# Recognition of orotate phosphoribosyltransferase by a minibinder

The target was orotate phosphoribosyltransferase from Clostridia.

Target sequence: MNSRIEEMADLRSAKNPKARIKILKGHFATSNSHLNTYIDMSTVKTRHNNSREAAKVLAEEYLTNTYVNTIVCLDETEVIGTFLAEQLADSNRMSLSAGNNISVVTPEYHSMGQMLFRDNKQRMIKDQQVMILAASVTTGKTILRAIESVLYYGGTVCAVCAIFSAVSRVAGMEIKTIFTSRDLPDYRAYEPADCPMCQEGRRVEAIVNSFGYSELK

Starting binder sequence: QSMLERIEEYVKESKSLSPKQRRAIRRFLARMRKKGETDDDAIRLAFARVMRKNGINYFEFMSFLHR

Structure prediction before any mutation:
């Protein structure tokens, strides 16, 4: 089996090499664009050692300056979020959140992408300092919807962080990350009609979206 | 079409809003217009707080925006 998935290269944090994502160069499609790079988050989201070390990198940005009650996890980042809560709440650290019992919650999604917190979870948002954690941020639209939802349920957004972000701010809030577009200087997204890879006759190799990577044959 | 215009259509067309809720939305629209706020994202975030404060259903509003 000559799957392109086995050809993925590691991109590692200089601060912590186990905080890593995988990169594959090629010709990929989303619903709205063609991409020259696929960013695979499966290792950092699902392997506990990598998730823990990614959480350590993120936590360093918040220990002394941010008070957190709740982490809202997007993009299936609950494992990272749990370790992040552990780092921020650690009573042996100089952390504003030391000793907190930090809640780790995920929204449910209704039609059109609305984020819902059921009644039994709303108390973890209402009157709480909420950190939003995402895996990958491109335009920031999903982050904006998360902020809207937290505000609607009566919380305060104290921080936004991600494993990777192509933008540095959304709604006036800095997005702190492990990786940025500086780590991927050749990354390009194109309109399908103007894609130079299509114009060169290169076939789309896979469909990519928030659900993953699906190779085309 | 601007977010203020879409919220104005919502207050006119919604069948689920109480008179008190309609007044709250109209006051919000007046405040945003007086400030000259034109950033749709800022307007959406400010409106989310108004909806919570006045018991306005967020999901009905979002469904209205997508019709």
């Amino acid at each position: 089996m000559n799957s392109r998935i086995e050809e993925m290269a590691d991109l590692r944090s200089a601060k912590n090499p186990k905080a890593r994502i995988k990169i594959l160069k090629g010709h990929f499609a989303t619903s709205n664009s063609h991409l020259n790079t696929y960013i695979d988050m499966s290792t950092v989201k699902t392997r506990h050692n990598n998730s823990r070390e990614a959480a350590k990198v993120l936590a360093e940005e918040y220990l002394t300056n941010t008070y957190v009650n709740t982490i809202v996890c997007l993009d299936e980042t609950e494992v990272i979020g749990t370790f992040l809560a552990e780092q921020l709440a650690d009573s042996n650290r100089m952390s504003l959140s030391a000793g907190n019992n930090i809640s780790v919650v995920t929204p449910e999604y209704h039609s059109m992408g609305q984020m819902l917190f059921r009644d039994n979870k709303q108390r973890m948002i209402k009157d709480q300092q909420v950190m939003i954690l995402a895996a990958s941020v491109t335009t920031g639209k999903t982050i904006l919807r998360a902020i809207e939802s937290v505000l609607y349920y009566g919380g305060t957004v104290c921080a936004v962080c991600a494993i990777f972000s192509a933008v540095s701010r959304v709604a006036g809030m800095e997005i702190k990350t492990i990786f940025t577009s500086r780590d991927l200087p050749d990354y390009r997204a194109y309109e399908p009609a103007d894609c130079p890879m299509c114009q060169e006759g290169r076939r789309v190799e896979a469909i990519v979206n928030s659900f993953g990577y699906s190779e085309l044959k | 079409q601007s977010m203020l215009e879409r919220i104005e259509e919502y207050v006119k067309e919604s069948k689920s809003l109480s008179p008190k809720q309609r007044r709250a939305i109209r006051r919000f629209l007046a405040r945003m217009r007086k400030k000259g706020e034109t950033d749709d994202d800022a307007i959406r975030l400010a409106f989310a707080r108004v909806m919570r404060k006045n018991g306005i259903n967020y999901f009905e509003f979002m469904s209205f925006l997508h019709r």

Every structure and effect described here was predicted by computation, and none rests on a binding measurement.

## Helix 3 and the patch around target Leu151

The first mutant carried L45Y, in the binder's third helix, and was expected to hurt binding severely. In the starting design, which served as the baseline, Leu45 lay against target Leu144, Ile147, Glu148 and Leu151. With tyrosine there, the binder could not be placed reliably on the target. This largely aliphatic patch probably accommodated leucine better than a longer, rigid ring with a polar tip.

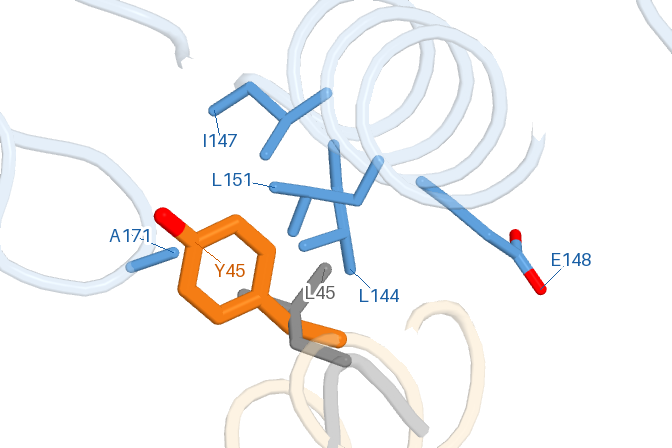
The L45Y site beside target Leu144, Ile147, Glu148 and Leu151, with the old side chain in gray, the new one in orange and target residues in blue. Dashes in these pictures mark polar contacts in a single prediction; the discussion ignores those that don't recur across predictions.

L45Y/N57H combined the same mutation with one in the binder's loop between helices 3 and 4, and it too was expected to hurt badly. Binder Asn57 had only grazed target Tyr152, and again no dependable complex emerged. Histidine did not rescue the tyrosine, although its own effect remained unknown.

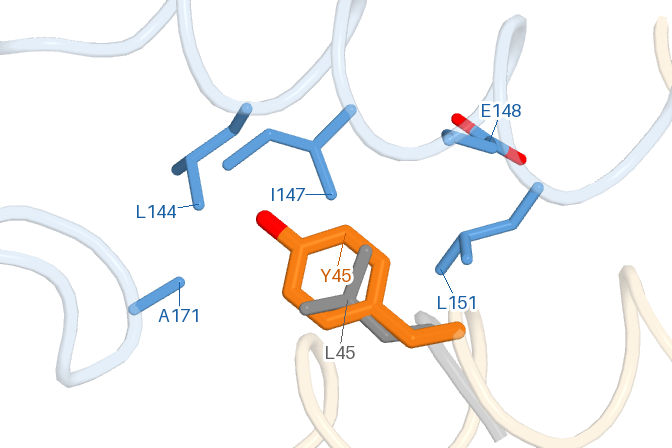
L45Y in the double mutant, with target Leu144, Ile147, Glu148, Leu151 and Ala171.

## Helices 3 and 4 around target Glu148 and Tyr152

Y58K, in binder helix 4, was expected to help and became the baseline. Tyr58 had rested against target Glu148 and Tyr152, forming a hydrogen bond to the glutamate. Lys58 instead hydrogen-bonded to target Ser149 and the backbone of Met115, lay along Tyr152 and Tyr153, and preserved a backbone hydrogen bond to Tyr152. Lysine plausibly suited the site because its flexible hydrocarbon stem could pass beside the aromatic rings and deliver an amino group to oxygen acceptors.

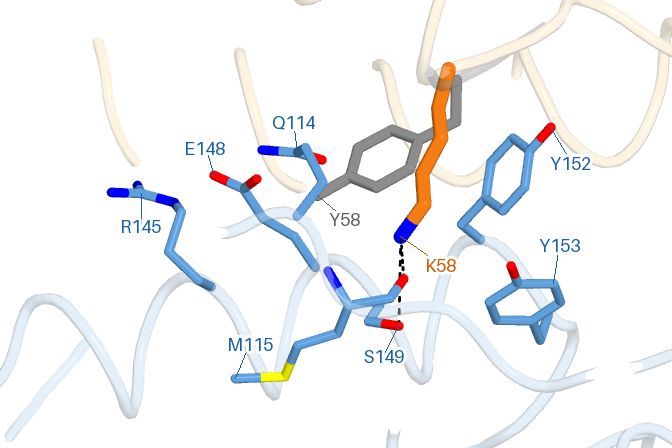
Y58K among target Met115, Glu148, Ser149, Tyr152 and Tyr153.

The helix 3 pair A48V/R52T was expected to hurt considerably. Binder Ala48 had touched target Tyr152, and valine also reached Glu148 and Leu151. Binder Arg52 had extended across target Tyr152, Tyr153 and Gly154, near the similarly charged Lys126; threonine stayed against Tyr152 and hydrogen-bonded to the backbones of Leu151 and Tyr152. Meanwhile, binder Lys58 lost its bond to target Ser149 and its contact with Tyr153. That disturbance may have outweighed the additions, but neither mutation could be blamed individually.

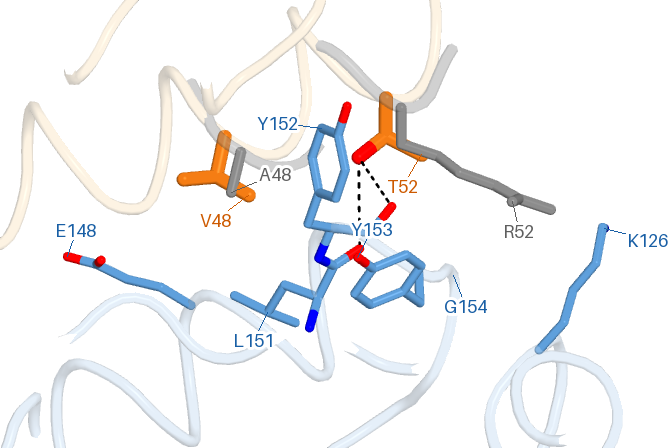
A48V/R52T with target Lys126, Glu148, Leu151, Tyr152, Tyr153 and Gly154.

R44Y/L45F, earlier in the same helix, was expected to do serious harm. It removed the charge that let binder Arg44 form a salt bridge with target Glu148, and put a ring where binder Leu45 had met the aliphatic patch. No trustworthy binding arrangement was found. The result echoed L45Y, though the missing charge could also have contributed.

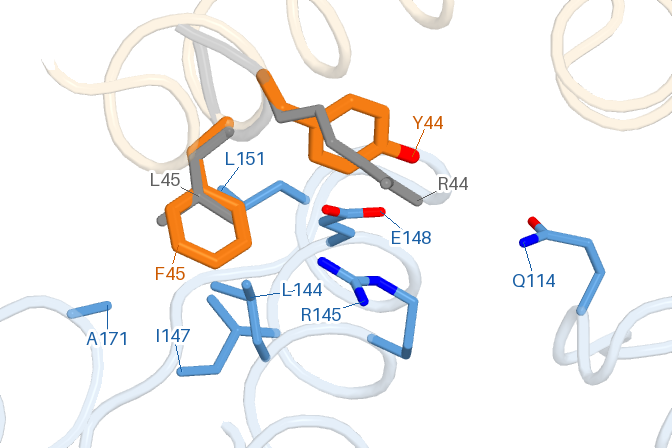
R44Y/L45F laid onto the earlier design's pose, near target Leu144, Arg145, Glu148 and Leu151.

Back in helix 4, K58L was expected to hurt greatly. Leucine retained the contact and backbone hydrogen bond with target Tyr152, but gave up the bonds to Met115 and Ser149 and no longer reached Tyr153. This single mutation suggested that hydrocarbon alone was insufficient here and that much of lysine's value lay in its amino group.

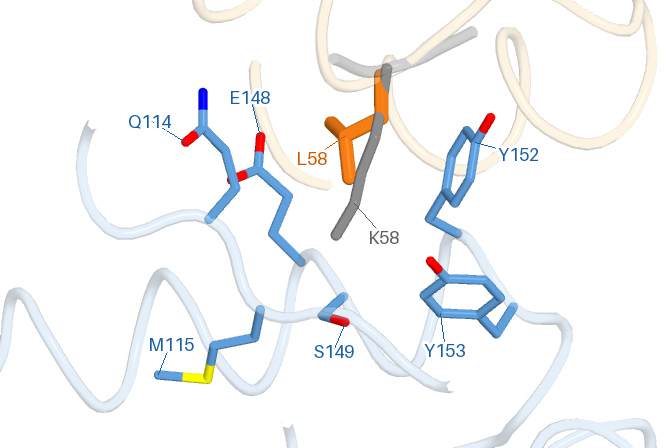
K58L beside target Met115, Ser149, Tyr152 and Tyr153.

The helix 3 mutation M51V was also expected to hurt severely. Binder Met51 had leaned on target Tyr152, whereas the valine mutant had no well-defined position on the target. Valine is shorter, branches close to the backbone and favors helices less, so either lost reach or a less stable helix could have been responsible.

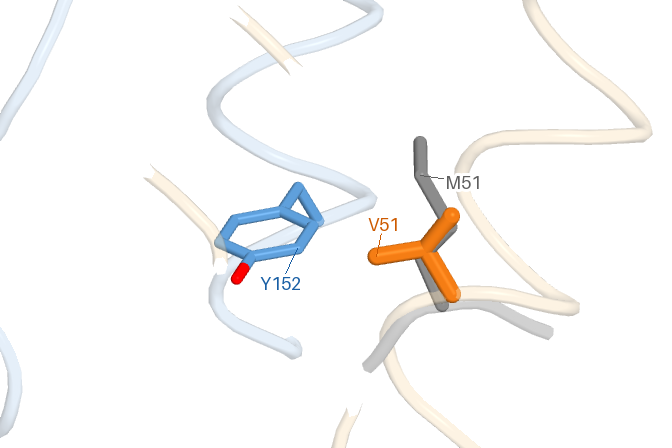
M51V next to target Tyr152.

## The rim around target Leu151 and Gly154

R49V/S63A, with a mutation in each of helices 3 and 4, was expected to help, and both joined Lys58 in the baseline. Val49 contacted target Leu151 as arginine had, while Ala63, like serine, only brushed target Met112. Binder Arg52 lost its contact with target Tyr153. These contacts did not explain the gain. Valine may have suited its nonpolar neighbor, or alanine may have steadied helix 4, but their contributions were not separated.

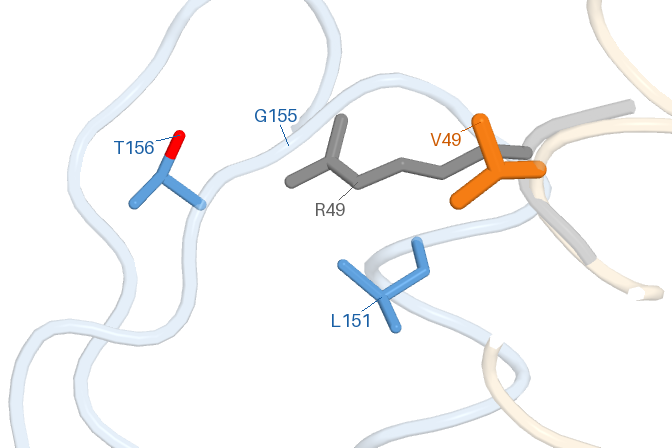
R49V with target Leu151, Gly155 and Thr156.

A further mutation at the same helix 3 position, V49Y, was expected to hurt substantially. Valine had sat against target Leu151, and with tyrosine the complex could no longer be modelled with confidence. Because the long but flexible arginine had been accommodated here, the ring's rigid bulk seemed a likelier cause than length.

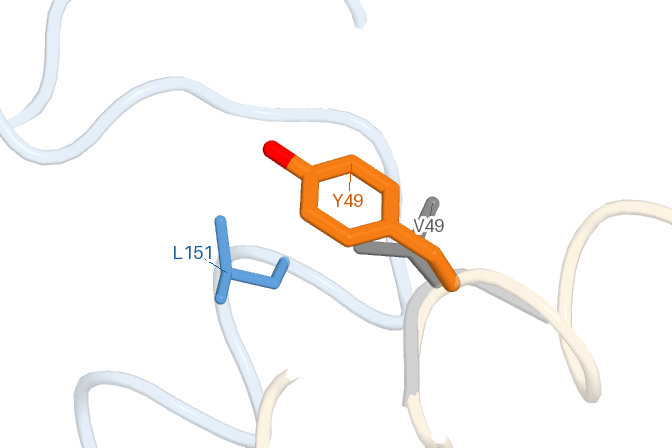
V49Y beside target Leu151.

For L45K/R52F, both in helix 3, the expected harm was again large. In this baseline, Leu45 touched target Ile147, Glu148 and Leu151, while Arg52 lay on target Tyr152 and Gly154, close to Lys126. The mutant yielded no reliable bound structure. Any relief from repulsion by Lys126 may have been overwhelmed by putting a charge on the aliphatic patch, or the phenylalanine may itself have fitted poorly.

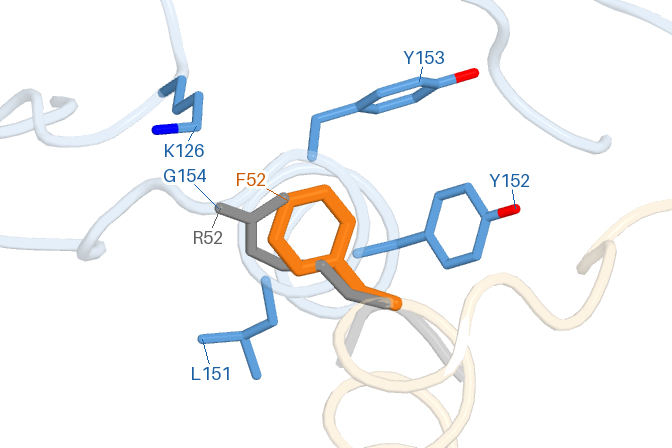
R52F laid onto the earlier design's pose, with target Lys126, Leu151, Tyr152, Tyr153 and Gly154.

## Helix 4 and the target strand around Gln114

N57W/F59Y, spanning the binder's loop and helix 4, was expected to hurt badly. Trp57 made only glancing contact with target Tyr152, as asparagine had. Phe59 had covered target His110, Gln114 and Leu116, but tyrosine met Met112 and Gln114, and binder Lys58 lost touch with target Tyr153. Helix 3 gained contacts, including a hydrogen bond from Arg52 to the backbone of target Leu151, without making up the difference. The added hydroxyl may have displaced the ring, although the tryptophan could not be excluded as a cause.

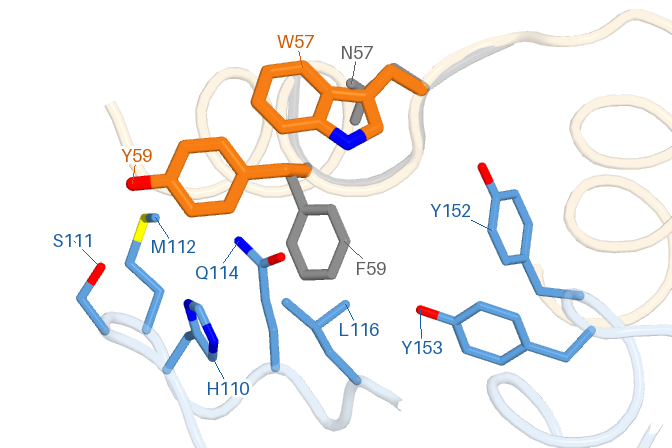
N57W/F59Y with target His110, Met112, Gln114, Leu116 and Tyr152.

Within helix 4, K58L/H66E was expected to hurt greatly. Leu58 kept its interactions with target Tyr152 and picked up Leu116, but lost Tyr153 and the hydrogen bonds to Met115 and Ser149. Binder Glu66 lay against target Met112 just as histidine had. Since K58L alone had been damaging, it probably accounted for much of the loss, leaving the glutamate's effect unresolved.

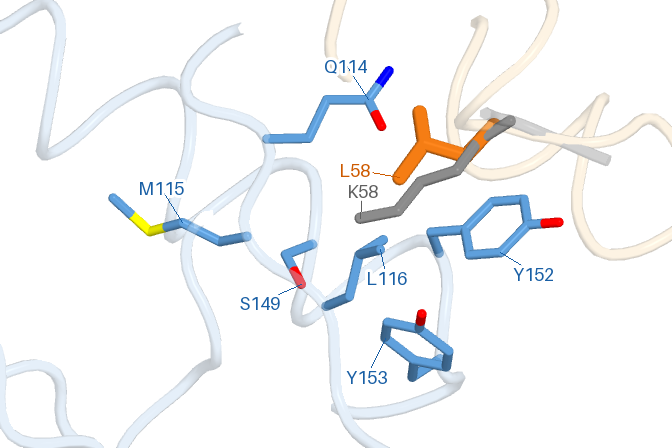
K58L in the double mutant, among target Met115, Leu116, Ser149, Tyr152 and Tyr153.

On its own, F59R was expected to weaken binding sharply. Of the target residues under the phenyl ring, His110, Gln114 and Leu116, arginine retained only Leu116. Neighboring binder Lys58 also came against that leucine, losing its bond to target Ser149 and its contact with Tyr153. Phenylalanine thus appeared both to cover the strand surface and to help keep the lysine in position.

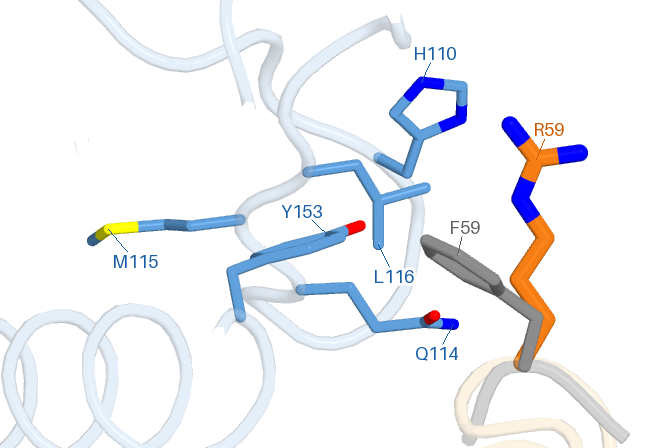
F59R near target His110, Gln114, Met115, Leu116 and Tyr153.

One turn farther along helix 4, M62H was expected to help, and it was carried into the baseline. Methionine had simply rested on target Gln114. Histidine kept that contact and hydrogen-bonded to Gln114 and Glu148, linking the target's strand and helix. Its ring can both donate and accept hydrogen bonds, which probably suited this polar site.

Nearby contacts adjusted as well. Binder Leu45 regained target Leu144, binder Phe59 regained target Met115, and binder Arg52 bonded to the backbone of target Leu151 and was no longer close to Lys126. Binder Val49 was left only skimming Leu151.

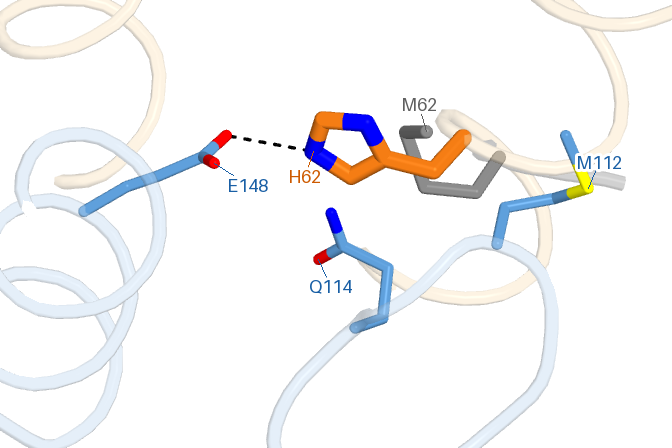
M62H with target Met112, Gln114 and Glu148.

## Helix 3 along the target helix

R44Q/V49T was expected to make little difference, so the baseline was kept. Gln44 replaced arginine's salt bridge to target Glu148 with a hydrogen bond and removed a positive charge from beside target Arg145, changes that may have offset each other. Thr49, like valine, hardly engaged target Leu151, and binder His62 settled more closely against Glu148. At least in this pairing, the salt bridge appeared dispensable.

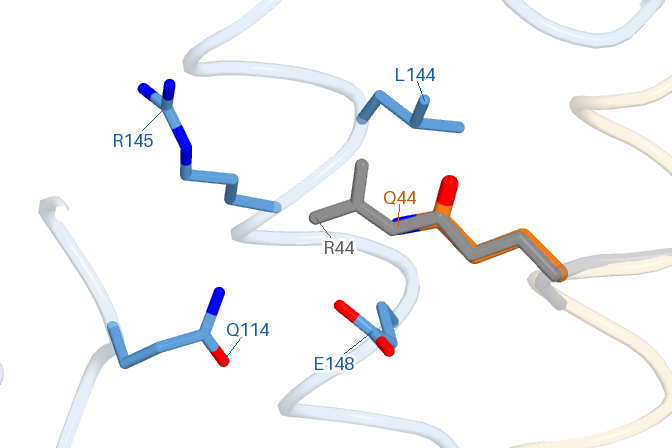
R44Q beside target Gln114, Leu144, Arg145 and Glu148.

L45M/F59E altered both contacting helices and was expected to hurt severely. Met45 stayed on target Leu144, Ile147 and Leu151, exchanging Glu148 for Ala171. Glu59 kept only target Leu116, abandoning His110, Gln114 and Met115. The hydrogen bonds from binder Lys58 to target Ser149 and from binder His62 to target Glu148 also disappeared. The resemblance to F59R pointed toward the charged replacement of the ring, but did not establish that methionine was harmless.

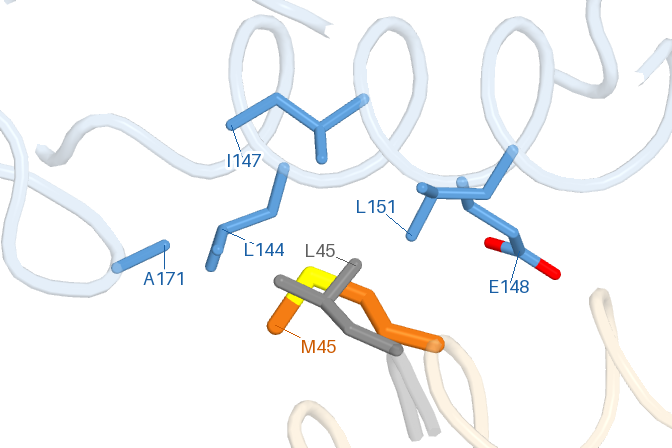
L45M among target Leu144, Ile147, Glu148, Leu151 and Ala171.

M51W, in helix 3, was expected to hurt greatly. It replaced the methionine lying against target Tyr152 with a broad indole ring, and no credible complex resulted. With both the smaller valine and the larger tryptophan disfavored, the site seemed to call for a slender, flexible side chain.

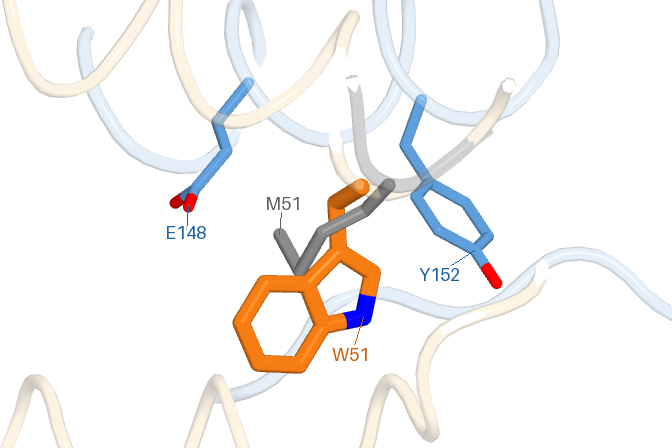
M51W near target Glu148 and Tyr152.

## The whole interface

The best design carried R49V/Y58K/M62H/S63A. It was expected to bind far better than the starting design, and its interface was predicted with confidence.

Final binder sequence: QSMLERIEEYVKESKSLSPKQRRAIRRFLARMRKKGETDDDAIRLAFAVVMRKNGINKFEFHAFLHR

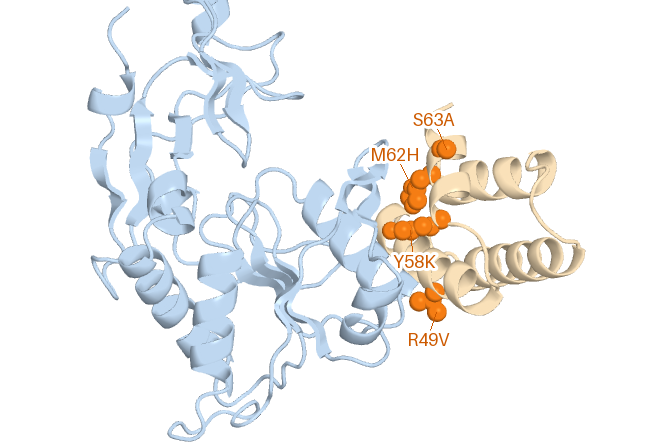
The final complex, with the target in pale blue, the binder in pale orange and side chains that differ from the start as orange spheres.

On binder helix 3, the predictions favored nonaromatic, hydrophobic side chains at two sites: Leu45 on target Leu144, Ile147 and Leu151, and Met51 against target Tyr152. Binder Ala48 and Arg52 also met that tyrosine, though they were changed only in double mutants. Position 44 accepted arginine or, alongside V49T, glutamine as a polar partner for target Glu148.

On helix 4, they favored Lys58 donating hydrogen bonds to target Ser149 and the Met115 backbone, the nonpolar ring of Phe59 covering the target strand surface, and His62 bridging target Gln114 and Glu148. At the binder's periphery, the small residues Val49 and Ala63 were favored as a pair.

The predictions argued against tyrosine at binder positions 45 and 49, valine or tryptophan at 51, leucine at 58, and a charged side chain at 59. Added contacts elsewhere did not compensate in any mutant that lost the hydrogen bond from binder Lys58 to target Ser149.